# Tuning a nanobody against a DUF3008 protein

The target was a DUF3008 domain-containing protein from the FCB group.

Target sequence: MPEKTPEKPMTLAERKAKEREERTKLIRKAGKGDKKALKVLSGPPYHMKVFTPEEREEYMKQQAEQS

Starting nanobody, numbered sequentially rather than by an antibody scheme: QVQLVESGGGLVQAGDSLRLSCAASGRTSSIFAMAWFRQAPGKEREFVAAIILEYLILYYADSVRGRFTISKDNAKNTVNLRMNSLKSEDTAIYYCAALRPKSPFTFPEADEYDYWGQGTQVTVSS

All structures and binding changes described here are computational predictions, not experimental observations.

## 1. Leu56Trp

Swapping Leu56 in the nanobody's CDR2 loop for tryptophan was predicted to impair binding. Leucine had nestled against the target's Phe51, Arg56 and Tyr59, whereas the variant could not be placed reliably on the target. The much larger indole ring may not have fitted there. The starting sequence remained the incumbent, the best design so far.

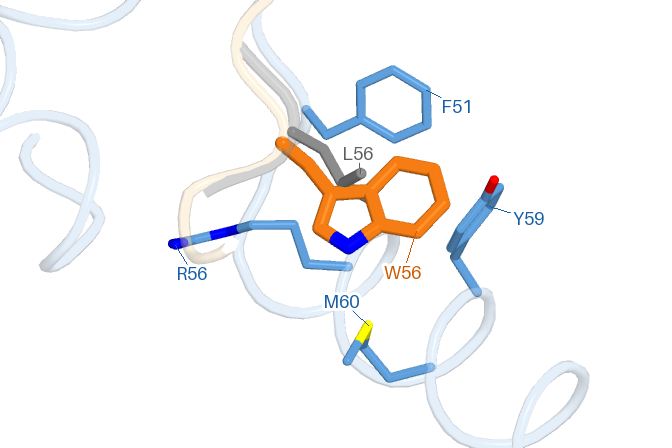
Leu56Trp laid onto the earlier pose near target Phe51, Arg56, Tyr59 and Met60, with the old side chain gray, the new one orange and target residues blue. These views use one predicted model apiece and draw its polar contacts as dashes; the text goes by what most predictions agree on, which may be fewer bonds.

## 2. Tyr55His

With Tyr55His, next door in CDR2, predicted affinity decreased. The tyrosine had lain against Ile27 and Gly31 on a target helix, and histidine left the binding pose uncertain. A smaller, more polar ring probably covered this nonpolar patch less well.

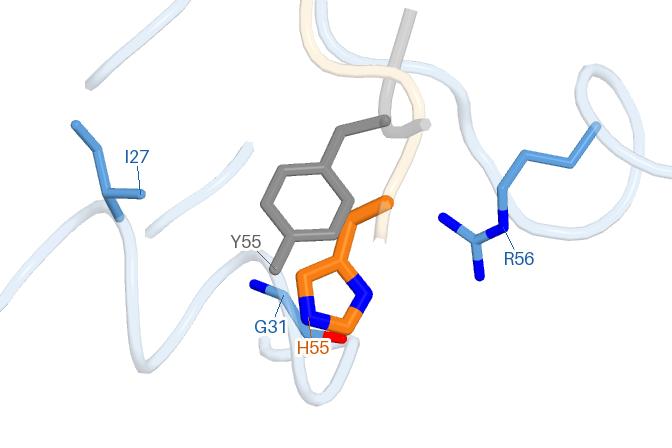
Tyr55His beside target Ile27, Gly31 and Arg56.

## 3. Ile52Arg and Phe105Asn

Pairing Ile52Arg in CDR2 with Phe105Asn in CDR3 made the nanobody less likely to bind, by the model. Both original side chains had touched the target's Ile27, and Phe105 had also met Thr24 through packing and a backbone hydrogen bond. No dependable pose emerged. Polar replacements plausibly suited Ile27 poorly, though either swap could have been responsible.

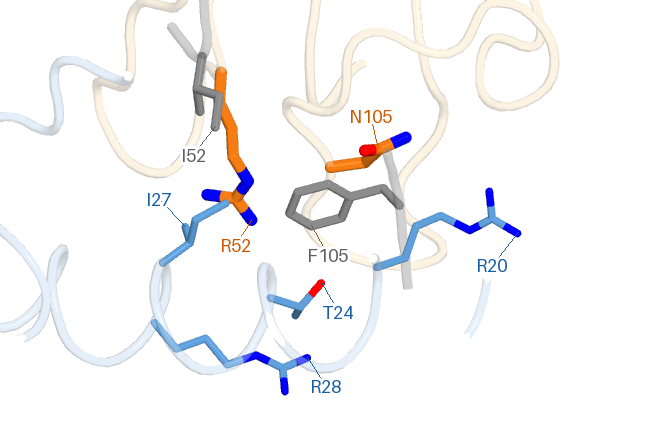
Ile52Arg and Phe105Asn with target Arg20, Thr24, Ile27 and Arg28.

## 4. Glu54His

Glu54His in CDR2 was predicted to impair binding. The glutamate had only grazed the target's Arg56, yet the histidine variant lacked a convincing pose. So faint a contact explains little, although an acidic residue may have been useful near a target rich in lysine and arginine.

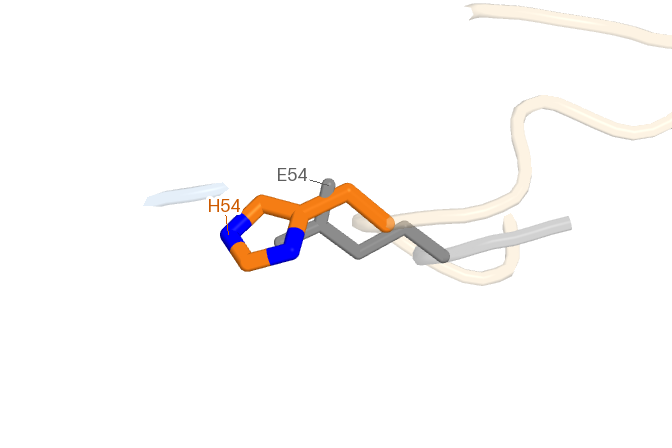
Glu54His, with no target residue close enough to be drawn.

## 5. Thr106Asp

Predicted affinity increased sharply with Thr106Asp in CDR3. Threonine had rested against the target's Arg20, while aspartate formed a salt bridge with Arg23, one helical turn along. Elsewhere, the nanobody's Pro104 gained packing against target Glu21, and its framework Arg65 lost touch with target His47.

Placing a negative charge beside this arginine-rich stretch was the likely source of the gain. This design became the incumbent.

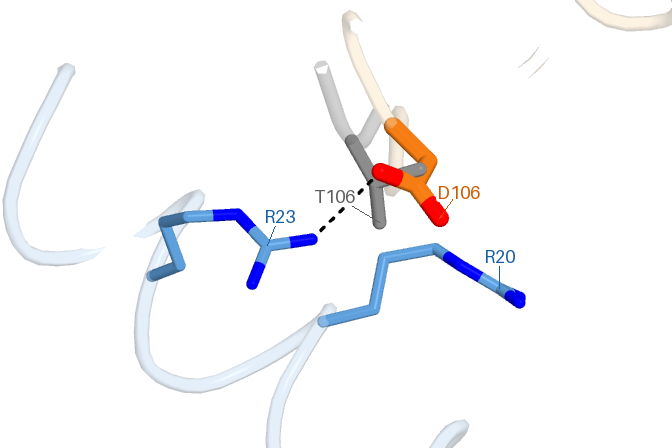
Thr106Asp beside target Arg20 and Arg23.

## 6. Phe107Tyr

Adding a hydroxyl through Phe107Tyr in CDR3 lowered predicted affinity. Phenylalanine had packed against the target's Ile27 and Met48, and tyrosine kept both while also reaching Arg23. The contacts do not explain the decline, but a hydroxyl can be costly to bury without a hydrogen-bonding partner.

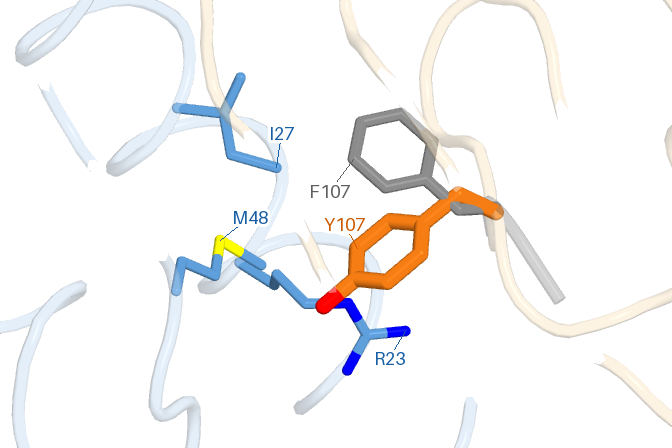
Phe107Tyr with target Arg23, Ile27 and Met48.

## 7. Tyr55Trp and Pro104Thr

Together, Tyr55Trp in CDR2 and Pro104Thr in CDR3 were predicted to improve binding. Tryptophan preserved tyrosine's packing on target Ile27 and Gly31 and its backbone hydrogen bond to Arg56, and extended to Arg28. Proline had touched target Arg20, Glu21 and Thr24. Threonine packed against Arg20 and Thr24 and hydrogen-bonded to Arg20 through both backbone and side chain.

Nearby, the nanobody's Lys102 gained a backbone hydrogen bond to target Arg28, and Ser103 traded its side-chain bond to that arginine for a backbone one. The broader ring, the new polar contacts or both may have helped. Both swaps joined Asp106 in the new incumbent.

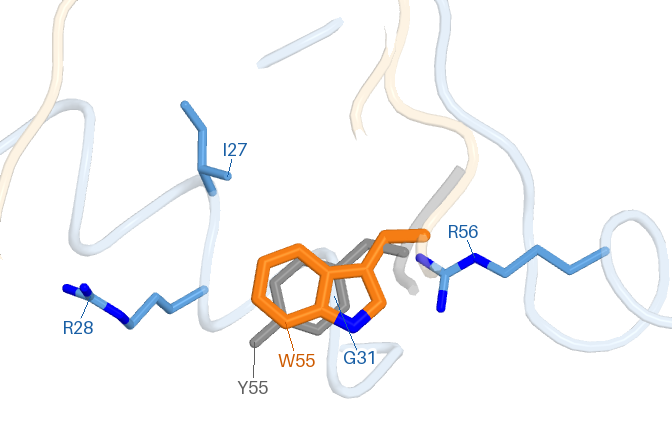
Tyr55Trp with target Ile27, Arg28, Gly31 and Arg56.

## 8. Ile57Trp

By the model, Ile57Trp in CDR2 left the nanobody far less likely to bind. Isoleucine had sat against Met48 and Val50 in a target loop, and with tryptophan no trustworthy arrangement was found. The site may demand a particular shape that a broad, flat ring cannot match.

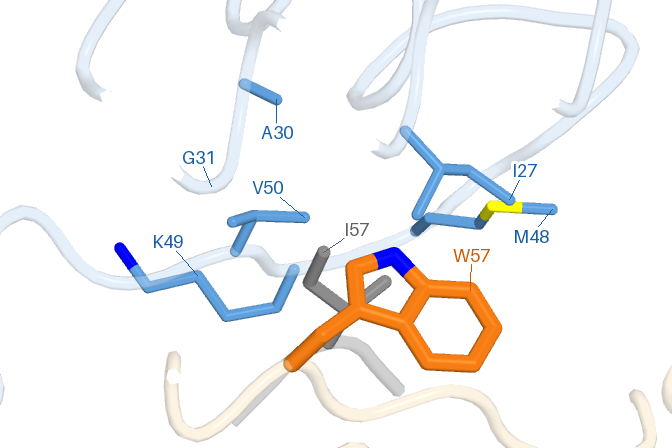
Ile57Trp among target Ile27, Ala30, Gly31, Met48, Lys49 and Val50.

## 9. Leu53Asn

A steep drop in predicted affinity followed Leu53Asn in CDR2. The leucine had made no consistent contact with the target, so lost contacts cannot explain why the variant's pose became doubtful. Leu53 may instead have supported the shape of its own loop.

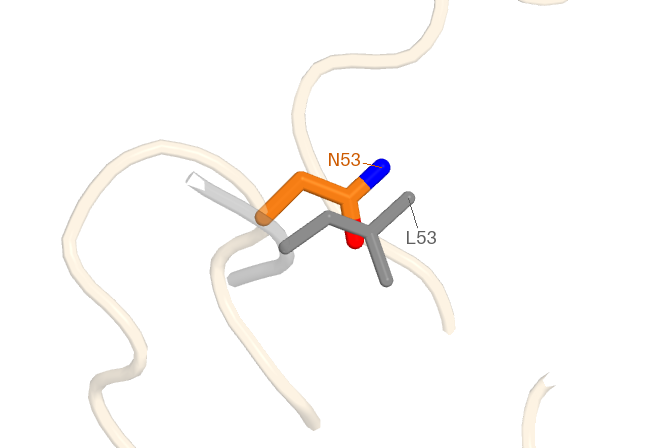
Leu53Asn, with no target residue near enough to show.

## 10. Phe105Gln

Phe105Gln in CDR3 was predicted to impair binding severely. The ring had covered the target's Thr24 and Ile27, with a backbone hydrogen bond to Thr24, and the glutamine variant had no well-defined pose. Unlike design 3, this swap stood alone, giving clearer evidence that a polar amide is a poor substitute for the hydrophobic ring.

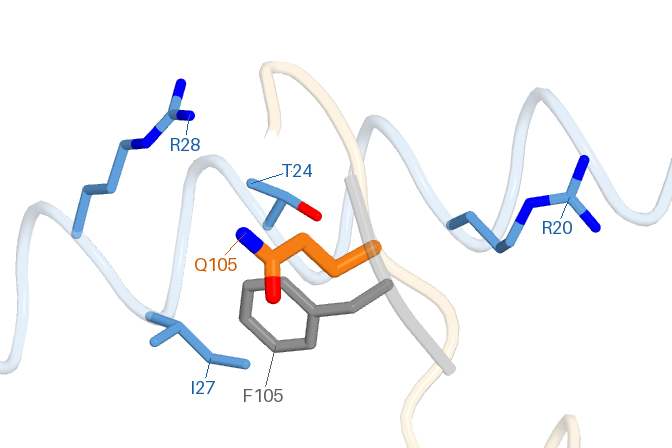
Phe105Gln near target Arg20, Thr24, Ile27 and Arg28.

## 11. Ile57Leu

Predicted affinity decreased greatly with Ile57Leu in CDR2. Leucine retained isoleucine's contacts with target Met48 and Val50 and added Ile27, while the nanobody's Arg65 regained target His47. None of this accounts for the loss. Taken with the tryptophan result, it suggests that the position depends on isoleucine's shape, which branches close to the backbone, as well as on its hydrophobicity.

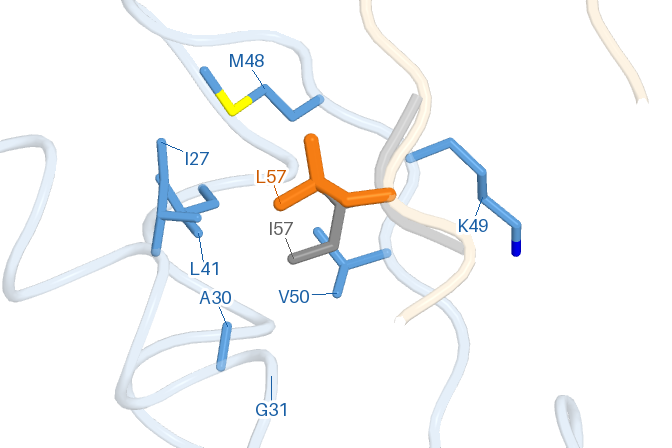
Ile57Leu surrounded by target residues including Ile27, Ala30, Met48 and Val50.

## 12. Leu56Gly and Phe107Arg

Combining Leu56Gly in CDR2 with Phe107Arg in CDR3 made binding much less likely, by the model. In the incumbent, Leu56 touched target Phe51, Arg56, Tyr59 and Met60, and Phe107 touched Ile27 and Met48. The variant could not be positioned with any certainty. Glycine removed a hydrophobic side chain and arginine brought charge to a nonpolar patch, so either could have done the damage.

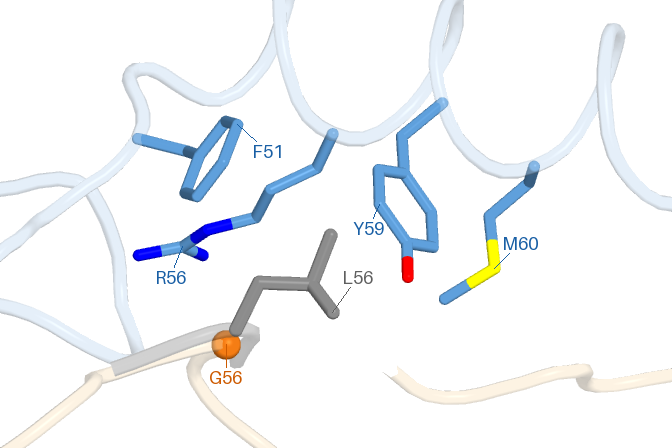
Leu56Gly laid onto the earlier pose beside target Phe51, Arg56, Tyr59 and Met60.

## 13. Glu54Thr

Glu54Thr in CDR2 reduced predicted affinity. Glutamate had no persistent target contact in the incumbent, whereas threonine brushed the target's Arg56 and neighboring Trp55 gained packing against it. These contacts offer no clear reason for the result. Both this swap and Glu54His removed a negative charge, however, which hints at longer-range attraction to the basic target.

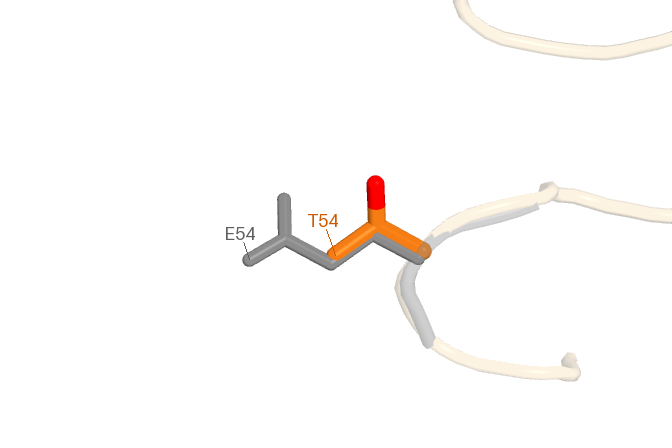
Glu54Thr, with no target residue within drawing distance.

## 14. Leu58Ile

The CDR2 swap Leu58Ile was predicted to improve binding. Both residues packed against target Lys49 and shared a backbone-to-backbone hydrogen bond with it. Isoleucine gave up leucine's contact with target Phe51, while the adjacent Ile57 gained one with target Ala30.

Isoleucine favors an extended backbone, which may have steadied the pairing with the target loop and seated its neighbor better. The swap was carried into the new incumbent.

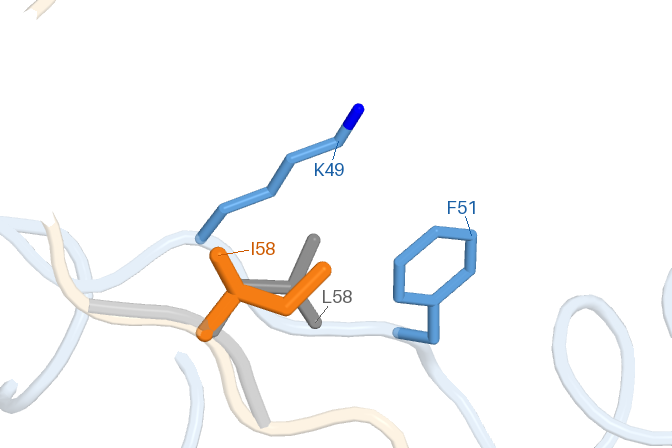
Leu58Ile beside target Lys49 and Phe51.

## 15. Phe107Tyr

Tried on the updated incumbent, Phe107Tyr again decreased predicted affinity. Tyrosine touched target Ile27 and Met48 just as phenylalanine had, but the nanobody's Thr104 lost the contact it had by then made with target Glu21. The repeat on a different background strengthened the inference that this CDR3 position prefers a wholly nonpolar ring.

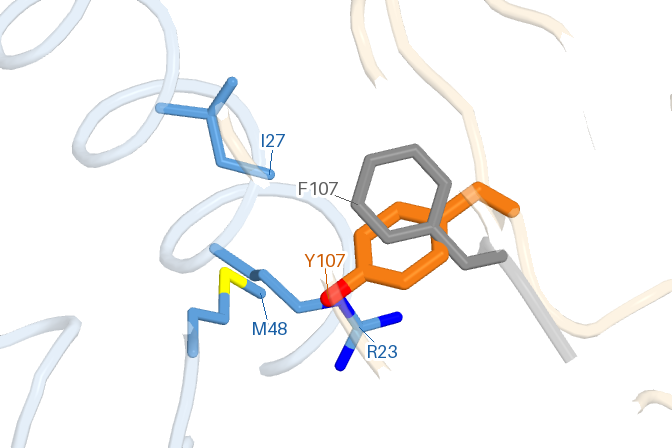
Phe107Tyr near target Arg23, Ile27 and Met48.

## 16. Tyr59Leu

Tyr59Leu in CDR2 left predicted affinity essentially unchanged. Leucine packed against the target's Met48 as tyrosine had, suggesting that an aromatic ring was not essential. The nanobody's Phe107 lost its own Met48 contact, and framework Asn74 lost a backbone hydrogen bond to target Gln63, with little apparent cost. The incumbent kept its tyrosine.

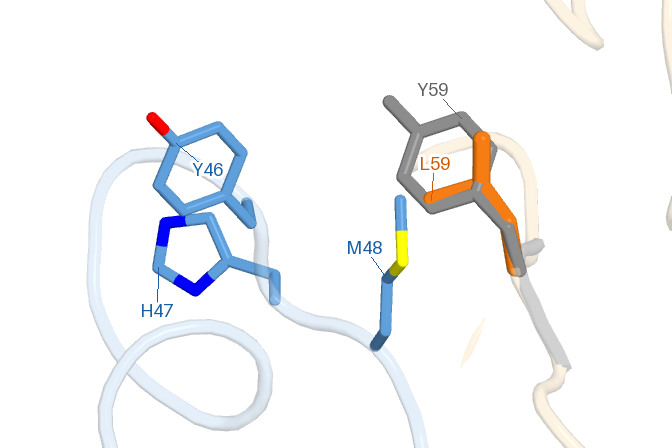
Tyr59Leu beside target Tyr46, His47 and Met48.

## What this target wants

The best design overall was design 14, carrying Tyr55Trp, Leu58Ile, Pro104Thr and Thr106Asp. Its predicted binding was far better than the starting nanobody's, and its interface was modelled with confidence.

Final sequence: QVQLVESGGGLVQAGDSLRLSCAASGRTSSIFAMAWFRQAPGKEREFVAAIILEWLIIYYADSVRGRFTISKDNAKNTVNLRMNSLKSEDTAIYYCAALRPKSTFDFPEADEYDYWGQGTQVTVSS

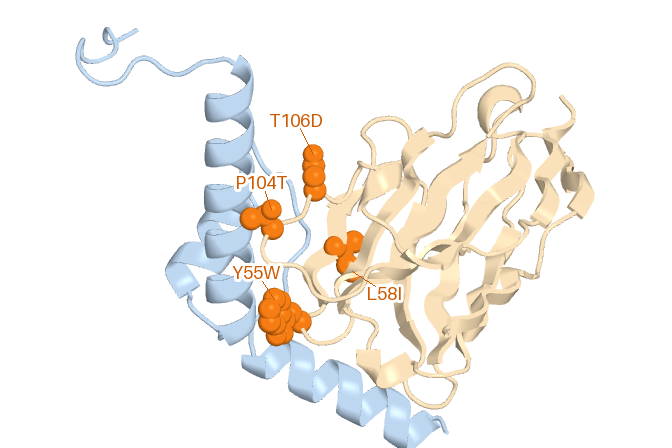
The whole final complex, with the target pale blue, the nanobody pale orange and side chains that differ from the start shown as orange spheres.

In CDR2, the predictions favored closely fitted hydrophobic side chains: a large aromatic at 55 over target Ile27, Arg28 and Gly31, leucine at 56 against Phe51, Arg56 and Tyr59, and isoleucine at 57 against Ala30, Met48 and Val50. Isoleucine also suited position 58, whose backbone paired with target Lys49, while 59 accepted tyrosine or leucine. Framework Lys72 and Asn74 added backbone hydrogen bonds around target Tyr59 and Gln63 but were never varied.

In CDR3, they favored phenylalanines at 105 and 107 around target Ile27, with polar partners for the nearby arginines. Asp106 paired with target Arg23, the clearest single gain, and Glu112 with Arg20. Thr104 also bonded to Arg20, though it was only tested alongside Trp55.

The predictions argued against polar replacements for the nanobody's phenylalanines, histidine at 55, tryptophan at 56 or 57, and even leucine at 57. They also favored leaving Leu53 and Glu54 in place, despite how little either touched the target.